Interviewer: What is the target?

Designer: A sulfur relay protein of the TusE/DsrC/DsvC family from Alphaproteobacteria, possibly just one domain of it. The binder is a nanobody. Every structure and outcome here is computed, with effects on binding estimated from modelled interfaces rather than measured.

Interviewer: The target sequence is: MTAVALKREEPTLLDDDGLITDFSFWTEELARELAREEGIGDLGETHWAVIRALRNEYERMAAISSMRNVCHQAGIDRRAINDLFGYCLVAWRVAGLPNPGEEAKSYLSGM

The starting nanobody is: QVQLVESGGGLVQAGGSLRLSCAASGSSPIIILIGWYRQAPGKQRELVATIKGNGDIDYADSVKGRFTISRDNAKNTVYLQMNSLKPEDTAVYYCRHFVYSRGRAIDYWGQGTQVTVSS

A model of the two together, with the target as the first chain:
Amino acid sequence: MTAVALKREEPTLLDDDGLITDFSFWTEELARELAREEGIGDLGETHWAVIRALRNEYERMAAISSMRNVCHQAGIDRRAINDLFGYCLVAWRVAGLPNPGEEAKSYLSGM
Amino acid sequence: QVQLVESGGGLVQAGGSLRLSCAASGSSPIIILIGWYRQAPGKQRELVATIKGNGDIDYADSVKGRFTISRDNAKNTVYLQMNSLKPEDTAVYYCRHFVYSRGRAIDYWGQGTQVTVSS
């Protein structure tokens, strides 16, 4: 048998929309890097509170598409989202939630 | 670039033990998942053991209780301690590092190390 070096596959951690493909790939280190890419800067205590709330809500929900209003559903003030992340889809991305589909993304982008 | 060097394979009698090592050199990217996969002749490659960046560990059912994955961050090395080896563990074992660096996810694989378990 030939011991063929495995070709380097081009894995998809983030899809074409920049959203994580597998909820379990997320780490706090990845979150900090995604936040830096979004221009948020360092993640403080209130950023982490939002991130944890979103991830907890995801783990509780049966269908990701029903989370199109997740920032509101988690009780997160709209002004806080604007100040901390800009809008809910940015918080969604930094929190490592998978792509909820185009309709839900539209709602998350509006907040 | 990351380079992976596997070692520790070889021939061992059933019931014996081996310890595989995979040393990574190069940049220090964000680790998403690292671990070991194996491929027996004529079969598809299968997961053996992985550690996610957050520390979560996953094992294939066929190796639970016999194999232990661990890592040493100071040496950039991941290990697979294989105890109570069986002939069905015979395979080429591949080290994997799935990482994130400079806006890209990159999947690195070693060239493989042969493990042969005789009855």
């Amino acid at each position: 048998m030939t011991a063929v070096a495995l070709k380097r596959e081009e894995p998809t951690l983030l899809d074409d929309d920049g959203l994580i493909t597998d909820f379990s790939f997320w780490t706090e280190e990845l979150a900090r890097e995604l936040a830096r890419e979004e221009g948020i800067g360092d993640l403080g205590e209130t950023h982490w509170a939002v991130i944890r709330a979103l991830r907890n809500e995801y783990e509780r929900m049966a269908a990701i598409s029903s989370m199109r209003n997740v920032c509101h559903q988690a009780g997160i003030d709209r002004r806080a989202i604007n100040d901390l992340f800009g809008y809910c889809l940015v918080a969604w991305r930094v929190a490592g939630l998978p792509n909820p589909g185009e309709e839900a993304k539209s709602y998350l982008s509006g907040m | 670039q990351v380079q992976l060097v596997e070692s520790g394979g070889g021939l061992v009698q059933a019931g014996g033990s081996l310890r595989l090592s995979c040393a990574a050199s190069g940049s220090s990217p964000i680790i998403i998942l690292i671990g070991w996969y194996r491929q027996a002749p004529g079969k598809q490659r299968e997961l053996v053991a992985t550690i996610k960046g957050n520390g979560d560990i996953d094992y294939a059912d066929s190796v639970k209780g016999r194999f232990t994955i661990s890592r040493d961050n100071a040496k950039n090395t991941v290990y697979l301690q294989m105890n109570s080896l069986k002939p069905e563990d015979t395979a080429v074992y591949y080290c994997r590092h799935f990482v994130y660096s400079r806006g890209r996810a990159i999947d690195y694989w070693g060239q493989g190390t042969q493990v042969t378990v005789s009855s």

Where do they meet?

Designer: At a patch of target loops and helices. The loops supply Pro11, Leu13, Leu14 and Thr27, and the helices supply Ser24, Phe25, Leu30 and the acidic Glu29, Glu33 and Glu37. Numbering runs sequentially along each chain, not by an antibody scheme.

Interviewer: The first step changes the binder's tyrosine 100 to phenylalanine. What happens?

Designer: The calculation strongly disfavors it. Tyr100, in CDR3, lies against the target's Leu13, Leu14, Leu30 and Glu33 and hydrogen-bonds to Glu37. Phenylalanine lacks only the hydroxyl, yet the binder can no longer be placed reliably, which suggests that this bond helps anchor it.

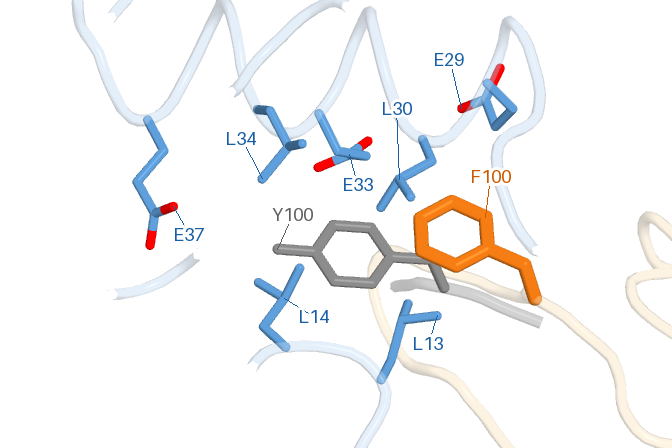
Tyrosine 100 to phenylalanine near the target's Leu13, Leu30 and Glu37, with the old side chain gray, the new one orange and target residues blue. Each close-up shows one of several predicted models, with close polar atoms joined by dashes; the text follows the consensus of the predictions, so the two can differ.

Interviewer: What about glycine 53 to leucine?

Designer: It is inferior by the score. This CDR2 glycine only grazes the target's Thr27, and with leucine the pose becomes uncertain. There may be too little room for a side chain.

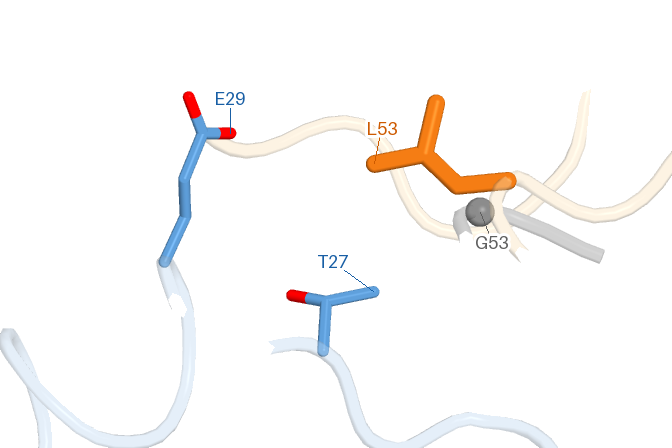
Glycine 53 to leucine, with the target's Thr27 and Glu29.

Interviewer: And tyrosine 100 to arginine with isoleucine 106 to leucine?

Designer: The modelled interface deteriorates sharply, leaving no dependable pose. Arginine could in principle pair with the target's glutamates, but probably fits the leucines less well than a ring. Ile106 in CDR3 only brushes the target's Arg8 and Pro11, so I suspect position 100, though the two effects aren't separated.

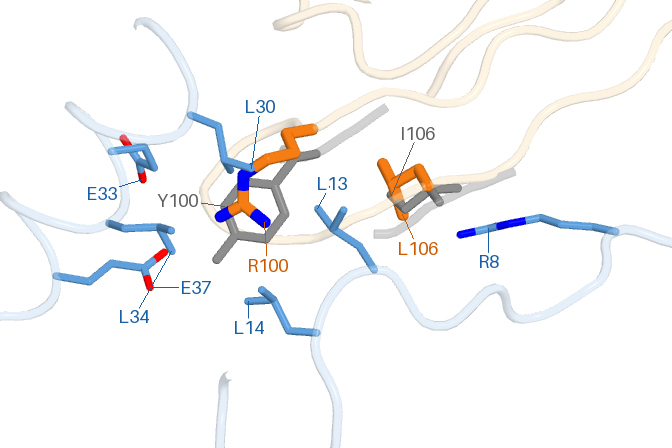
Tyrosine 100 to arginine and isoleucine 106 to leucine, laid onto the earlier pose, with the target's Arg8, Leu13 and Glu37.

Interviewer: Next come isoleucine 32 to valine and phenylalanine 98 to isoleucine.

Designer: Together they are predicted to be very harmful. Ile32 in CDR1 and Phe98 in CDR3 both rest on the target's Leu13 and Phe25, and Phe98 also reaches Pro11. Shrinking both may leave that hydrophobic patch poorly covered, and the model finds no clear placement.

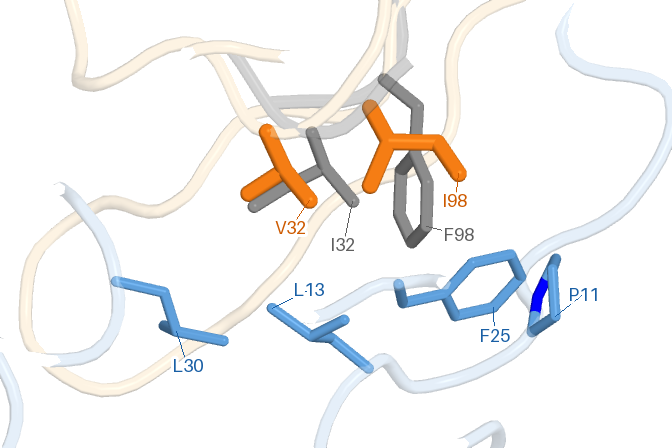
Isoleucine 32 to valine and phenylalanine 98 to isoleucine, with the target's Pro11, Leu13 and Phe25.

Interviewer: How does isoleucine 30 to glutamate fare?

Designer: The calculation disfavors it. Ile30 in CDR1 sits against the target's Glu29, Leu30 and Glu33. Glutamate would trade a hydrophobic contact for a negative charge near acidic residues, which may be why the pose turns unreliable.

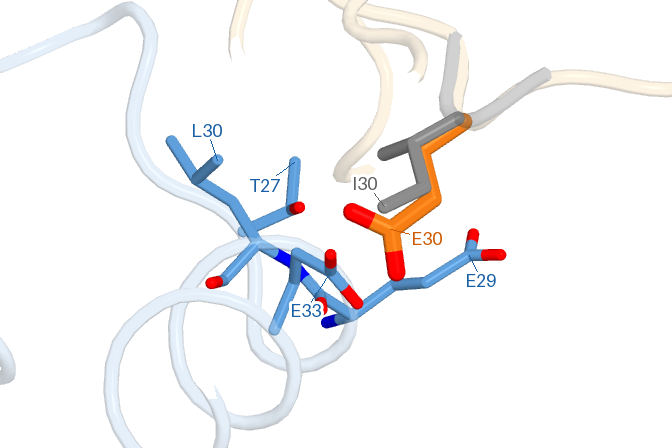
Isoleucine 30 to glutamate, laid onto the earlier pose, with the target's Glu29, Leu30 and Glu33.

Interviewer: Isoleucine 32 to phenylalanine?

Designer: That is far inferior by the score, with no trustworthy pose. The side chain stays hydrophobic, but a rigid ring is probably too bulky for the space isoleucine fills against the target's Leu13 and Phe25.

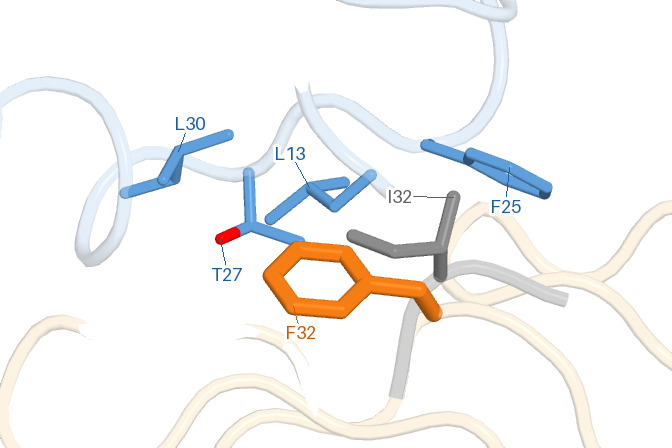
Isoleucine 32 to phenylalanine, with the target's Leu13, Phe25 and Leu30.

Interviewer: What do tyrosine 100 to asparagine and alanine 105 to glycine do?

Designer: The modelled interface deteriorates badly, and the binder's position is unresolved. Asparagine can hydrogen-bond, but is likely too short to cover the target's leucines and reach Glu37. Glycine removes the CDR3 methyl group that meets the target's Leu13. Either could contribute.

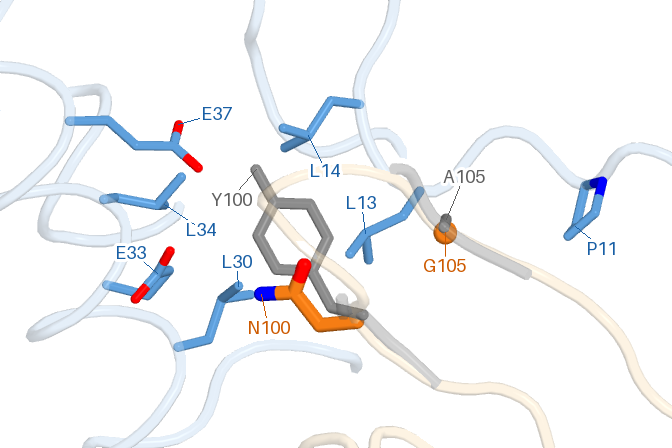
Tyrosine 100 to asparagine and alanine 105 to glycine, laid onto the earlier pose, with the target's Leu13, Leu30 and Glu37.

Interviewer: And glycine 103 to phenylalanine?

Designer: It is predicted to be very harmful. Gly103 makes only a glancing contact with the target's Glu37, yet the variant has no settled pose. A ring might crowd that spot, or CDR3 may need glycine's backbone freedom.

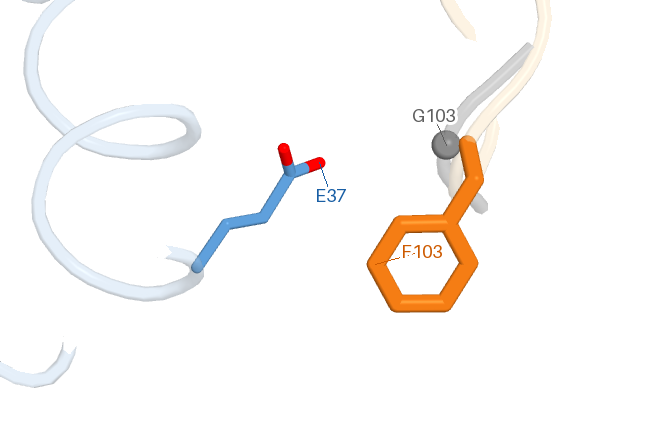
Glycine 103 to phenylalanine, laid onto the earlier pose, with the target's Glu37.

Interviewer: What about isoleucine 34 to valine?

Designer: It is favored by the calculation and gives the best design so far. Neither side chain at this CDR1 position keeps contact with the target, so direct contacts don't explain it. The binder's Tyr100 now also presses against the target's Glu37, perhaps through a small adjustment of the loops.

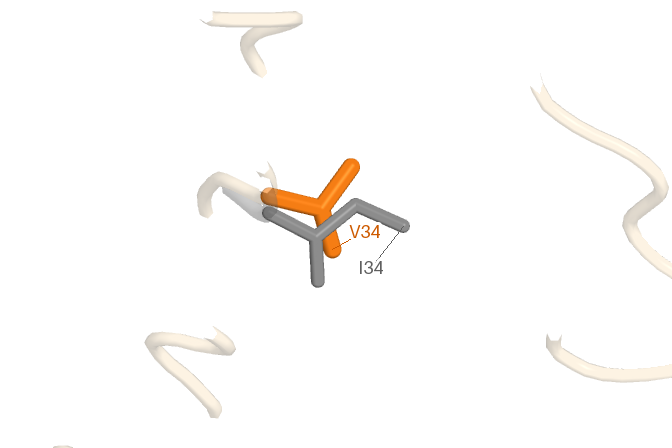
Isoleucine 34 to valine, with no target residue close enough to be drawn.

Interviewer: Then leucine 33 to glutamate with aspartate 107 to serine?

Designer: The modelled interface improves, and both are kept. Position 33 in CDR1 only skims the target's Phe25, before and after. In CDR3, Asp107 lies against the target's Pro11, whereas serine lightly touches Leu6 and Glu10. The pose shifts: the binder's Arg96 gains a salt bridge to the target's Glu10, while its Lys52 loses a hydrogen bond to Ser24. Removing a negative charge near Glu10 may help, but neither substitution is tested alone.

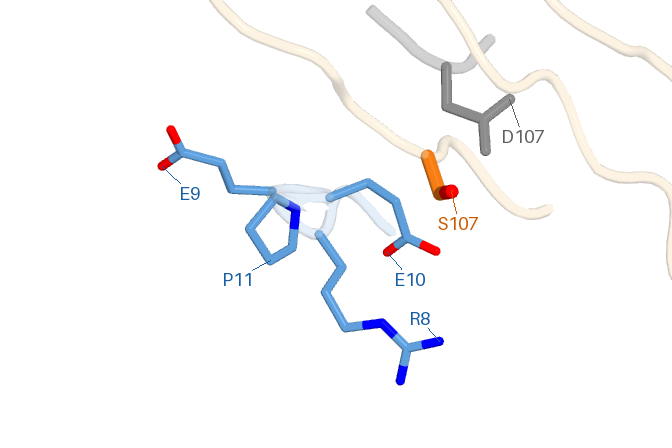
Aspartate 107 to serine, with the target's Arg8, Glu10 and Pro11.

Interviewer: Alanine 105 to serine?

Designer: This is superior by the score and is carried forward. Serine keeps alanine's contact with the target's Leu13 and, as the pose shifts, adds hydrogen bonds to the backbone of Pro11 and Leu13. A loop can leave backbone groups exposed, and a small hydroxyl seems well suited to reach them.

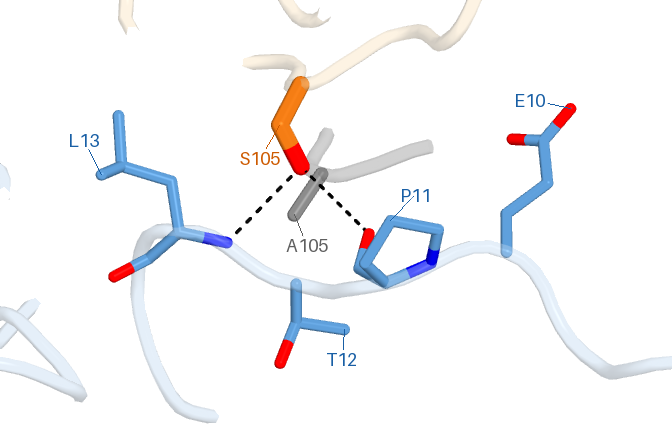
Alanine 105 to serine, with the target's Pro11, Thr12 and Leu13.

Interviewer: What happens with lysine 52 to leucine and asparagine 54 to arginine?

Designer: This CDR2 pair is predicted to be helpful and joins the best design so far. Leucine rests on the target's Ser24 and Phe25 as lysine does, but without a charge. Position 54 gives up a hydrogen bond to the target's Ser24 backbone, and arginine lies along Trp26 and Thr27, close to the like-charged Arg55. Better packing may outweigh that repulsion, though the credit can't be divided.

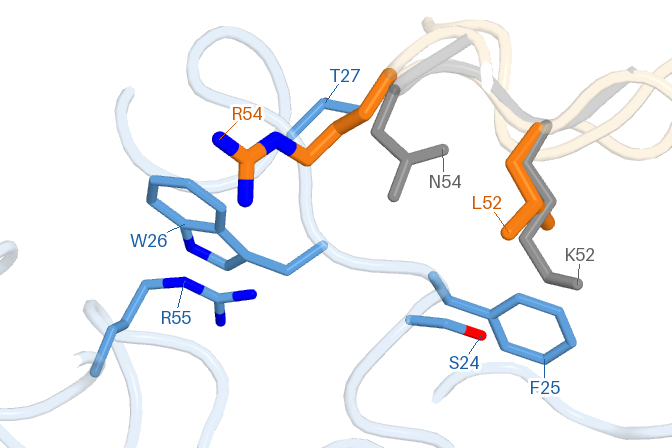
Lysine 52 to leucine and asparagine 54 to arginine, with the target's Ser24, Phe25, Trp26, Thr27 and Arg55.

Interviewer: And arginine 54 to glycine with arginine 96 to leucine?

Designer: The calculation disfavors them. Glycine loses the target's Trp26 and only grazes Thr27. Arg96 in CDR3, by now only in light contact with the target's Glu10 and Pro11, becomes a leucine with no lasting contact. Elsewhere, the binder's Tyr100 reaches Leu34, its Gly103 backbone hydrogen-bonds to Glu37, and its Ser107 meets Glu10, but these gains apparently don't compensate.

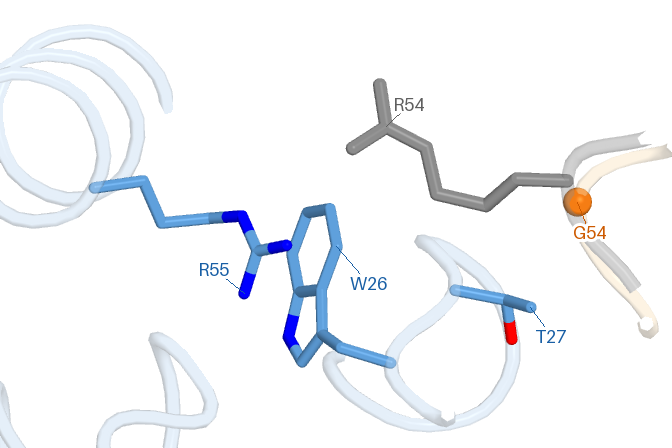
Arginine 54 to glycine, with the target's Trp26, Thr27 and Arg55.

Interviewer: Arginine 54 to lysine with tyrosine 100 to glycine?

Designer: These are far inferior by the score, and no credible pose emerges. Lysine keeps the charge at 54, whereas glycine removes the whole side chain that spans the target's leucines and Glu37. That is the likelier cause, though it isn't isolated.

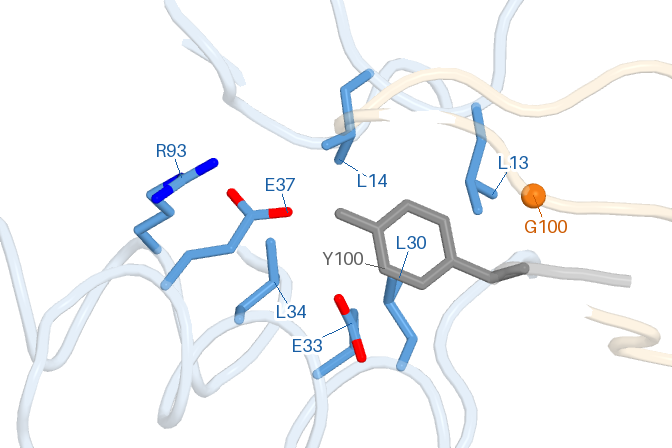
Tyrosine 100 to glycine, with the target's Leu13, Leu14, Leu30 and Glu37.

Interviewer: How about tyrosine 100 to tryptophan?

Designer: The modelled interface deteriorates. Tryptophan still covers the target's Leu13, Leu14 and Leu30, but loses contact with Glu33 and Glu37, including the hydrogen bond. A large ring seems to satisfy only the hydrophobic half of this site.

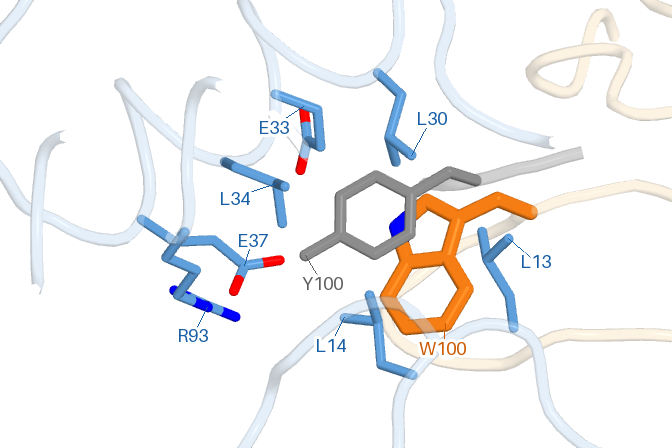
Tyrosine 100 to tryptophan, with the target's Leu13, Leu30, Glu33 and Glu37.

Interviewer: And arginine 54 to asparagine with tyrosine 100 to phenylalanine?

Designer: The pair is strongly disfavored by the calculation. Asparagine only brushes the target's Ser24, Trp26 and Thr27. Phenylalanine keeps the leucines and Glu33 but loses Glu37. Both may cost something, and the result agrees with the first step, where only the hydroxyl is removed.

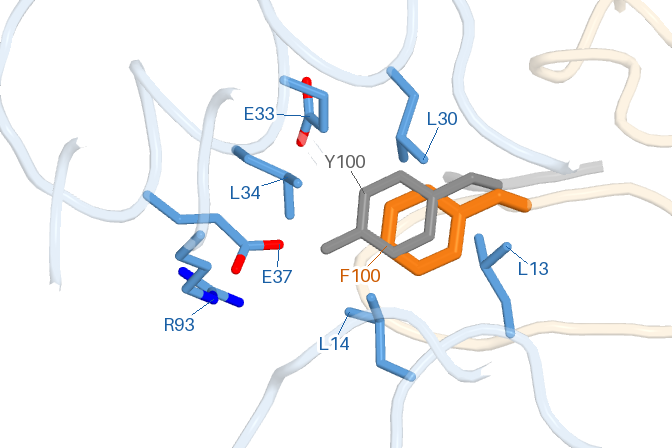
Tyrosine 100 to phenylalanine, with the target's Leu13, Leu30, Glu33 and Glu37.

Interviewer: Which design is best overall?

Designer: The one combining leucine 33 to glutamate, isoleucine 34 to valine, lysine 52 to leucine, asparagine 54 to arginine, alanine 105 to serine and aspartate 107 to serine. It is far superior to the start by the score, and its modelled interface is confident. Its sequence is: QVQLVESGGGLVQAGGSLRLSCAASGSSPIIIEVGWYRQAPGKQRELVATILGRGDIDYADSVKGRFTISRDNAKNTVYLQMNSLKPEDTAVYYCRHFVYSRGRSISYWGQGTQVTVSS

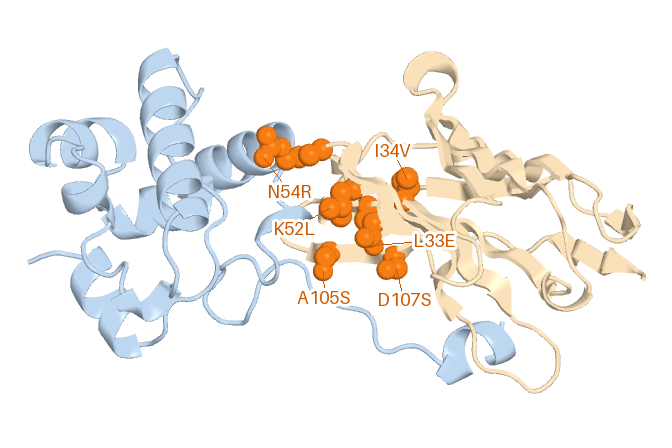
The whole final complex, with the target pale blue, the binder pale orange and side chains that differ from the start as orange spheres.

Interviewer: So what does this target want from a binder?

Designer: The predictions favor hydrophobic cover of the target's Pro11, Leu13, Phe25 and Leu30, supplied by the binder's Ile30, Ile32 and Phe98. At 100 they favor tyrosine, whose ring meets the leucines while its hydroxyl reaches Glu37. They also favor a small hydroxyl at 105 for the target's Leu13 backbone, and valine at 34 for an apparently indirect benefit. Leu52 with Arg54, covering the target's Ser24 through Thr27, and Glu33 with Ser107 are supported only as pairs.

The predictions argue against replacing Tyr100, putting an acid at 30 or a ring at 32, shrinking 32 and 98 together, or adding bulk at Gly53 or Gly103.